# Designing a minibinder against a Bacteroidaceae restriction endonuclease subunit S

Target, restriction endonuclease subunit S from Bacteroidaceae (possibly one domain of the protein): MANNNENKILNVPNLRFPEFSGEWVTKSINDLAVVIGGGTPDTTVKSYWDGEIQWFTPSEIGKNKYVDSSLRTITEVGLNNSSAKLLPPNTILLSSRATIGECSLSLRECATNQGFQCLVSKKCNVDFLYYLIQTKKKDLIRKSCGSTFLEISANEVRKIQVSVPSDVEQQKIAELLSLIDERIATQNKII

Starting binder, 65 residues: MTAEELLTLIKEFVEENGVDESFLRYARSFILYRLDPDNWGPEGQRAADDFKRRFDEYVEEVKRR

The two are predicted to dock like this:
């Protein structure tokens, strides 16, 4: 028996820029981004490594909003002979193991090891999505499984539900959070 | 408090008092908390009131130095 007489709960945030109104729309991560896992080229094959493609591991992300240069790099041959995937600039590098839910934005094309479920934004504002996925860290950990090491699958990441506003509102929210992150980054660089 | 007012407070604080990483990370966490619909009810509103109170207290503490 459906109860259509229940009080309607509006999907409206209560911390908001005054020029915006209306409900946010519930979407899945799959609606907003392509979820891409990574891989590790055979470490015994020297021709796979020390190339021009940045290749990140979970220890290299999460501290800073942006990442650019990785500790190790791979070649195109290494990329093509492994499960590693080439990701475009401004990909959200989301850790799926050990530090589940930590993330950074790539500045360049890159690849990752298998400890990631990276998000390549479709039409969603990528800076906004970078902040939005951070609100889901507890959900990501809860949906992780494994007896020895917890990890979250690409399919579970795709199912995560979020609420999003218009593109203009996404941009203003991202600008607010970016201001904060830029000030923190500037201070840490000086020290 | 609106998001516009929060933005203005953060900008003015940094310009007048410099960067305080602890305060900025607190503000960041507060904004993220408010992006989640689970927190748009009465508890979320109390968190907003608490943030404003603690911000005002922190500004007063900094000015005493």
């Amino acid at each position: 028996m459906a109860n259509n007489n229940e009080n309607k709960i509006l999907n409206v945030p209560n911390l908001r820029f005054p020029e915006f109104s209306g409900e946010w729309v519930t979407k899945s991560i799959n609606d907003l981004a392509v979820v891409i896992g990574g891989g590790t080229p055979d470490t015994t094959v020297k021709s796979y490594w020390d190339g021009e493609i940045q290749w990140f591991t979970p220890s290299e992300i999460g501290k800073n909003k942006y990442v650019d240069s990785s500790l190790r790099t791979i070649t195109e041959v290494g990329l093509n002979n492994s499960s590693a995937k080439l990701l475009p600039p401004n990909t959200i590098l989301l850790s799926s193991r050990a530090t589940i839910g930590e993330c950074s934005l790539s500045l360049r094309e890159c690849a990752t090891n298998q400890g990631f479920q990276c998000l390549v934004s479709k039409k969603c504002n990528v800076d906004f999505l970078y902040y939005l996925i951070q609100t889901k860290k507890k959900d990501l950990i809860r949906k992780s499984c494994g007896s020895t090491f917890l990890e979250i699958s690409a399919n579970e990441v795709r199912k995560i539900q979020v609420s999003v506003p218009s593109d203009v509102e996404q941009q203003k929210i991202a600008e607010l959070l970016s201001l904060i992150d830029e000030r923190i980054a500037t201070q840490n660089k000086i020290i | 408090m609106t998001a516009e007012e929060l933005l203005t407070l953060i900008k003015e604080f940094v310009e007048e008092n410099g960067v305080d990483e602890s305060f900025l990370r607190y503000a960041r966490s507060f904004i993220l908390y408010r992006l989640d619909p689970d927190n748009w009810g009465p508890e979320g509103q109390r968190a907003a009131d608490d943030f404003k109170r603690r911000f005002d207290e922190y500004v007063e503490e900094v000015k005493r130095r």

The site combines a helical surface with a loop near the target's N-terminus. The helical part includes a hydrophobic strip of I173, L176, L177, I180 and I184, bordered by Y131, Q134 and T135. The loop runs from N11 to P18, with W24 nearby.

The starting binder lays its first two helices along this surface. Its L7, L24, I31, L32 and L35 meet the hydrophobic strip, and its R28 forms a salt bridge with target D181. Binder A3, R34 and W40 reach the target's loop.

All structures and binding effects here are computed estimates, and none has been tested by experiment. Each trial makes one or more substitutions in the best design so far and is judged against it.

## 1. L35Y + N39Y

When introduced into the starting binder, L35Y + N39Y is predicted to impair binding severely. Binder L35, in helix 2, rests against target T135 and I173. Tyrosine keeps I173 but leaves T135 and reaches toward target P13, L15, R16 and W24. In the following loop, binder N39 only grazes target N14, and Y39 finds no lasting partner.

Meanwhile, binder I10, K11 and V19 lose contacts along the target's L179–R183 stretch. The larger ring at 35 may lever the binder away from that helix, though neither substitution is tested alone. The starting design stays.

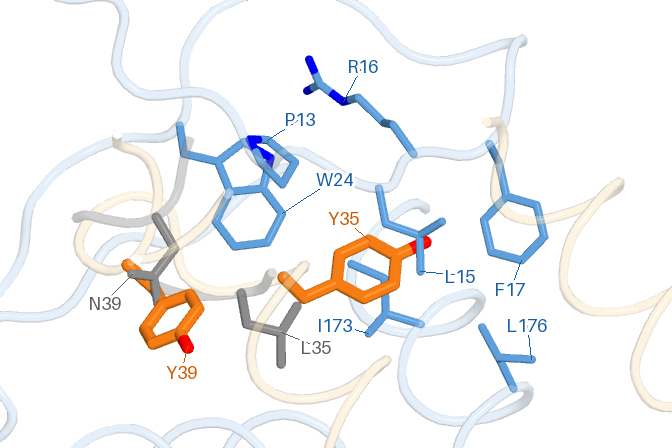
L35Y + N39Y near target P13, L15, R16, W24 and I173, with old side chains in gray, new ones in orange and target residues in blue. Only one of the repeated predictions is pictured each time, with dashes for its possible hydrogen bonds; the text goes by what most predictions agree on, which may be fewer bonds.

## 2. K11Y + L24D + L32F + D36E

K11Y + L24D + L32F + D36E is expected to weaken binding greatly. Binder L24, in helix 2, covers target I180, R183 and I184. Aspartate retains only I184 of these and hydrogen-bonds to target Q187. Binder F32 gives up leucine's contacts with target Y131 and L177, lying against Q134 and T135 instead.

There are gains: binder Y11 adds target L176, E36 forms a salt bridge with target K136, and both come as the binder shifts on the site. Putting a charge beside hydrophobic residues and uncovering part of the strip probably cost more, but the effects cannot be separated. None of the substitutions is kept.

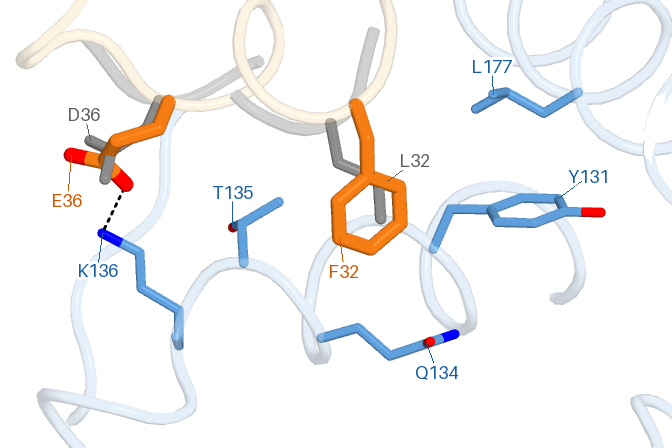
L32F + D36E beside target Y131, Q134, T135, K136 and L177.

## 3. W40M

Where W40M is made, the binder's predicted affinity climbs. Binder W40, in the loop after helix 2, spreads over target N11, V12, P13 and W24, and its backbone hydrogen-bonds to target N14. Methionine keeps only V12 and P13.

The local contacts therefore do not explain the gain. Helix 1 also resettles, with binder L6 and L7 meeting target L15 as binder A3 releases target R16 and F17. A flexible side chain at 40 may permit that adjustment, but the link is uncertain. W40M is carried forward.

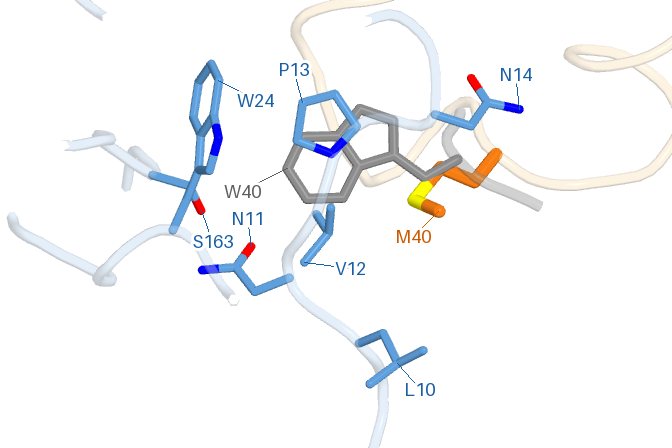
W40M against target N11, V12, P13, N14 and W24.

## 4. E4R

The E4R variant's predicted affinity for the target falls sharply. Binder E4, near the start of helix 1, only brushes target R16, F17 and P18. Arginine lies against F17 and P18 and forms a salt bridge with target E19, but it also brings its positive charge close to target K172.

Binder L7 loses target L15 and R16, and binder K11 loses target L176. Repulsion from K172 may outweigh the new salt bridge in this particular arrangement. The W40M design remains the best so far.

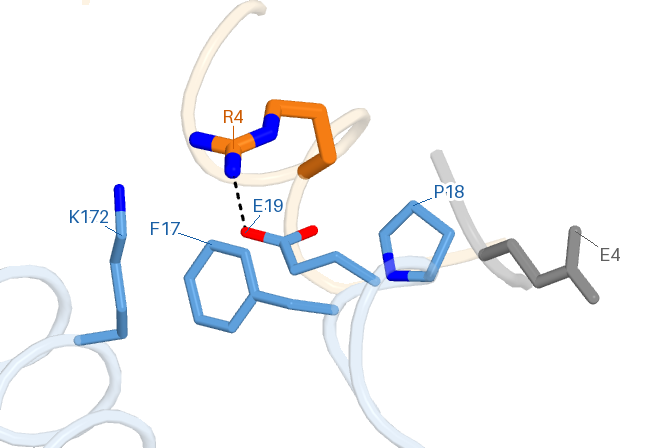
E4R near target F17, P18, E19 and K172, with the old binder superposed on the new pose.

## 5. L35P + P37K

The binder bearing L35P + P37K is predicted to engage the target far less tightly than the best design so far. Binder L35 touches target I173, and binder P37 touches target N11. Neither replacement holds a stable contact, and the binder adopts a different pose.

Proline lacks a backbone NH and can disrupt a helix, so P35 plausibly distorts the end of helix 2. Removing proline from 37 may also loosen the adjoining loop. The pair is discarded.

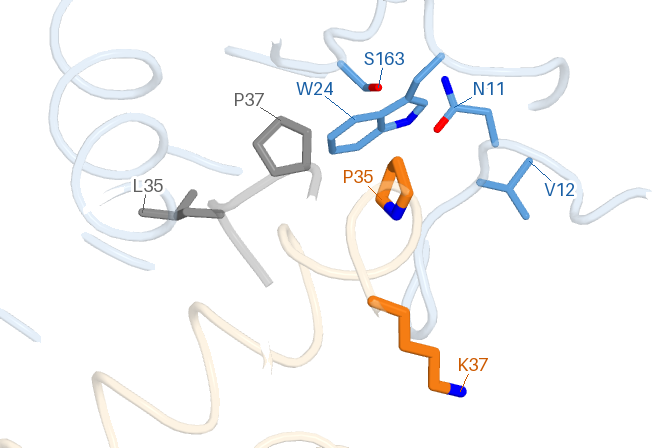
L35P + P37K near target N11, V12, W24 and S163, with the old binder overlaid on the new pose.

## 6. L7I + K11Y + V14A + R25K

L7I + K11Y + V14A + R25K markedly weakens predicted affinity. Binder L7 links target L15, R16 and F17 in the loop with L176 in the helix, whereas isoleucine reaches only L176. Binder V14 meets target L179 and R183 and makes a backbone hydrogen bond to R183, while alanine scarcely reaches that residue.

Binder Y11 moves from target L176 to L179 and R183 and hydrogen-bonds to the backbone of target I180. Binder K25 touches target I184, as arginine does. Thinner packing along helix 1 is a likely cause, although no single substitution can be blamed. The set is dropped.

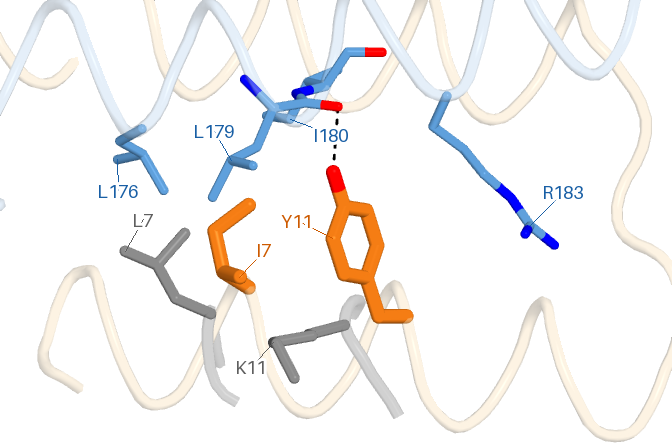
L7I + K11Y alongside target L176, L179, I180 and R183, with the old binder superposed on the new pose.

## 7. R34N + A48L

When introduced into this binder, R34N + A48L improves predicted binding. Binder R34, in helix 2, hydrogen-bonds to target N14 and touches L15. The shorter asparagine keeps the L15 contact and hydrogen-bonds to that residue's backbone instead.

Binder A48, in helix 3, has no persistent target contact, but leucine extends to target N14 and L15. The pair appears to enclose this part of the loop, supplying a polar partner for its backbone and hydrophobic cover for L15. The credit belongs to the two together, and both join W40M in the best design so far.

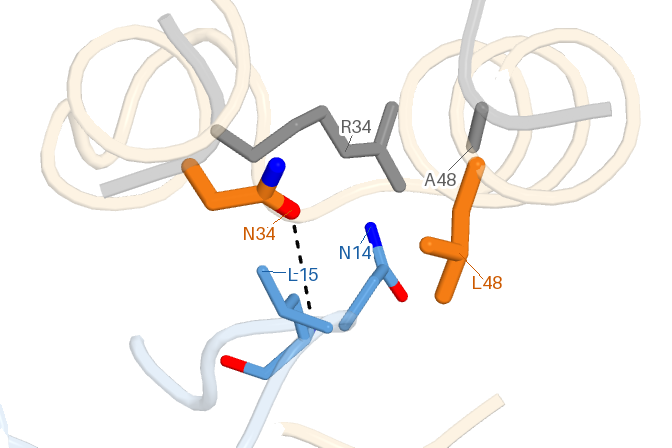
R34N + A48L around target N14 and L15.

## 8. M1T + Q45L

M1T + Q45L is expected to leave binding about as it is. Binder M1 only skims target N14 and L15, and threonine has no regular contact. In helix 3, Q45 and L45 both lie against target N14, a polar residue that probably offers leucine little advantage.

Binder L7 regains target L15 and R16 while binder A3 lets them go. A similar exchange accompanies the gain in trial 3, so it is a poor guide to outcome by itself. Neither substitution is kept.

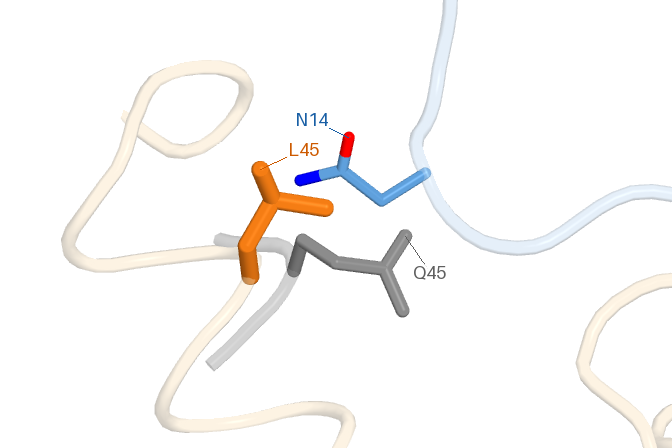
Q45L next to target N14.

## 9. N39D

Where N39D is made, predicted affinity drops steeply. In the best design so far, the backbone of binder N39 hydrogen-bonds to target N14. Aspartate loses this bond and only grazes target T135. Binder N34 also loses its bond to the backbone of target L15, and binder L35 leaves target W24.

The two side chains are nearly the same size, so the added charge or altered hydrogen bonding probably changes how the binder's loop sits. A side chain can matter even when the backbone makes the contact. N39 stays.

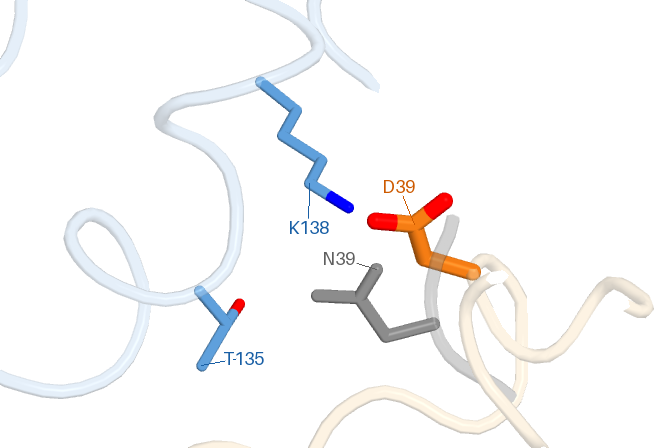
N39D near target T135 and K138, with the old binder overlaid on the new pose.

## 10. G41V

The G41V variant's computed affinity is much lower. Binder G41, just before helix 3, makes another backbone hydrogen bond to target N14. Valine loses it and makes only glancing contact with target I9 and N14.

Glycine can adopt backbone angles that are unfavorable for other residues, and this turn may need them to face N14. A new backbone bond from binder V19 to target Q187 does not compensate. G41 stays.

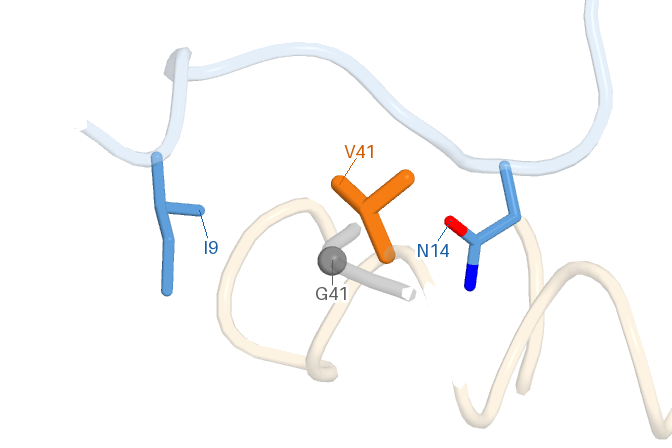
G41V beside target I9 and N14.

## 11. L35V

The binder bearing L35V is predicted to hold the target much less tightly than the best design so far. Binder L35 spans target W24, T135 and I173, while the shorter valine reaches only I173. Binder R28 also loses target Y131, and binder N34 moves its hydrogen bonding from target L15 to N14.

This trial isolates position 35. Valine probably underfills the pocket, and its branching near the backbone suits a helix less well. The losses with tyrosine and proline, each made alongside another substitution, also fit a preference for leucine's shape. L35 stays.

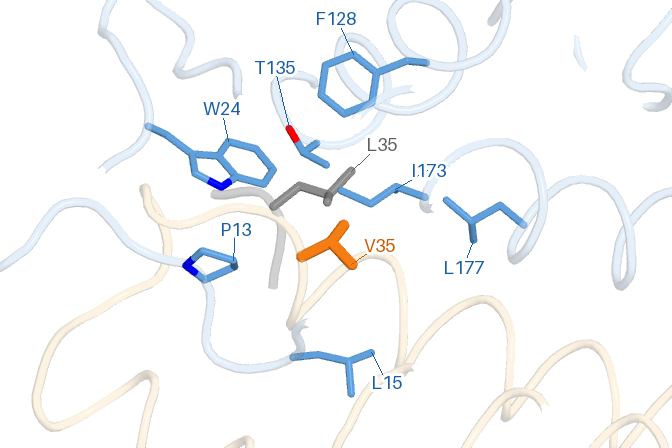
L35V among target P13, W24, F128, T135, I173 and L177.

## 12. G41S

G41S substantially weakens modelled affinity for the target. Like valine, serine loses the backbone hydrogen bond from binder position 41 to target N14. Binder N34 trades target L15 for N14, and binder L35 loses target T135.

A small polar side chain and a branched hydrophobic one thus both carry a large penalty. This supports the inference that the turn needs glycine's backbone freedom, or has no room for a side chain. G41 is again retained.

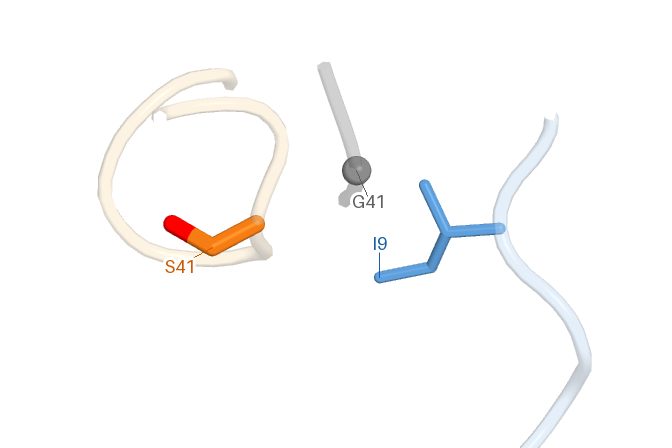
G41S near target I9.

## 13. E4R + E21L + M40W + D56E

When introduced into this binder, E4R + E21L + M40W + D56E is predicted to improve binding. At the start of helix 2, binder L21 keeps glutamate's contact with target I184 and adds Q187, placing a nonpolar side chain at the end of the hydrophobic strip. Binder W40 covers target N11, V12, P13 and W24, as methionine does in this background, and adds a backbone hydrogen bond to N14.

Binder R4 gives up glutamate's salt bridge with target K172 and hardly touches the target, which may spare it the penalty seen in trial 4. Neither residue at binder position 56 has a lasting target contact.

L21 and W40 are plausible contributors, but neither is isolated, and trial 3 favors methionine at 40 in a different background. All four substitutions are carried forward.

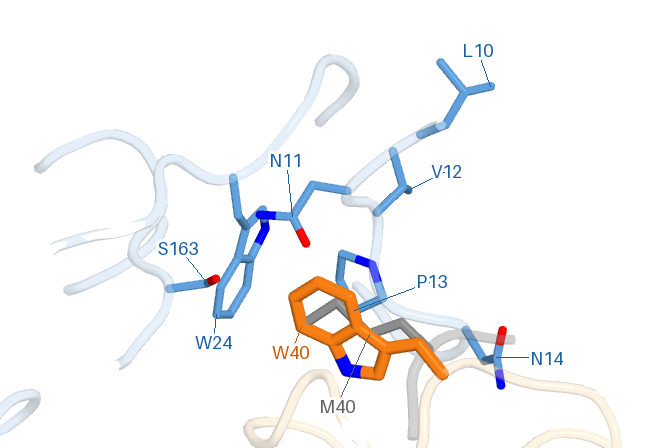
M40W against target N11, V12, P13, N14 and W24.

## 14. L7F

L7F is expected to leave binding essentially unchanged. Phenylalanine meets the same target residues as binder L7: L15, R16, F17 and L176. Elsewhere, binder N34 gains a bond to the backbone of target L15, while binder W40 loses its bond to target N14.

The position seems to accept either hydrophobic side chain that bridges the target's loop and helix, which isoleucine does not do in trial 6. With no clear gain, L7 stays.

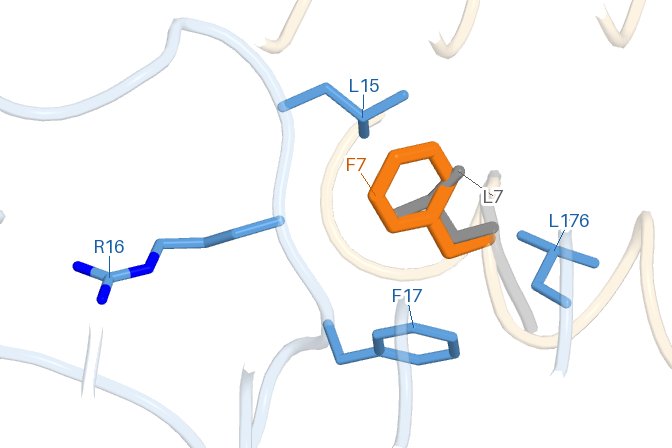
L7F between target L15, R16, F17 and L176.

## 15. L21V + W40P + P42D + E60S

Where L21V + W40P + P42D + E60S is made, predicted affinity falls a long way. Binder V21 keeps target Q187 but no longer reaches I184. Binder P40 loses tryptophan's contacts with target N11, V12, P13 and W24, along with the backbone bond to N14. Positions 42 and 60, in helix 3, have no sustained target contact before or after.

Proline at 40 is a likely cause, since it restricts the backbone and lacks the reach of tryptophan or methionine. The other substitutions may contribute, and the whole set is discarded.

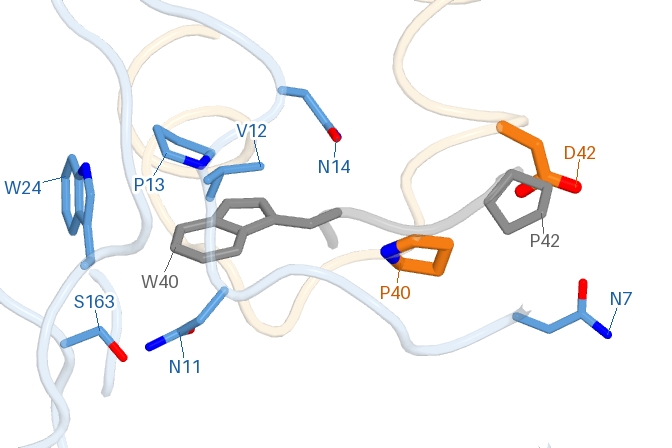
W40P + P42D near target N11, V12, P13, N14 and W24.

## 16. R25K

The R25K variant's predicted affinity is about the same as that of the best design so far. Binder R25 and K25, in helix 2, both lean on target I184, probably through the aliphatic stem they share.

This suggests that R25K contributes little to the loss in trial 6, although the background differs. R25 stays.

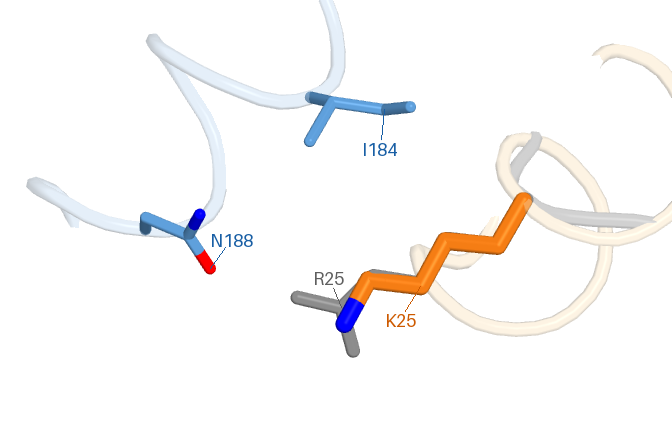
R25K beside target I184 and N188.

## The resulting design

The best design overall comes from trial 13: MTARELLTLIKEFVEENGVDLSFLRYARSFILYNLDPDNWGPEGQRALDDFKRRFEEYVEEVKRR

It differs from the start by E4R + E21L + R34N + A48L + D56E, with position 40 back at tryptophan. Its predicted binding is far better than the starting binder's, and its interface is modelled with confidence.

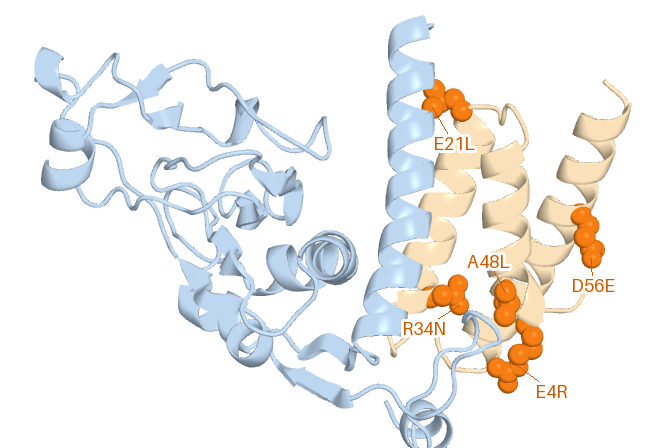
The whole final complex, with the target in pale blue, the binder in pale orange and side chains that differ from the start as orange spheres.

## What this target wants from a binder

The predictions favor continuous hydrophobic cover along the target's I173–I184 strip, supplied by binder L21, L24, I31, L32 and L35, with V14 against target L179 and R183. Leucine is the preferred residue at 35, where it meets target W24, F128, L132, T135 and I173. Position 7 takes leucine or phenylalanine, and 25 takes arginine or lysine. At the polar edge, binder R28 pairs with target D181 and D36 with target K136, though neither pairing is tested alone.

At the target's loop, the models favor backbone hydrogen bonds to N14 from binder positions 39 to 41. That means asparagine at 39, glycine at 41, and a large hydrophobic residue at 40, either tryptophan or methionine depending on context. Binder N34 and L48 are favored as a pair around target L15.

The predictions argue against shortening L35, adding a side chain at 41, or placing aspartate at 39. Positive charge near target K172 is suspect. Proline at 35 or 40, aspartate at 24 and reduced packing at 7 and 14 also warrant caution, though each appears only in combination with other substitutions.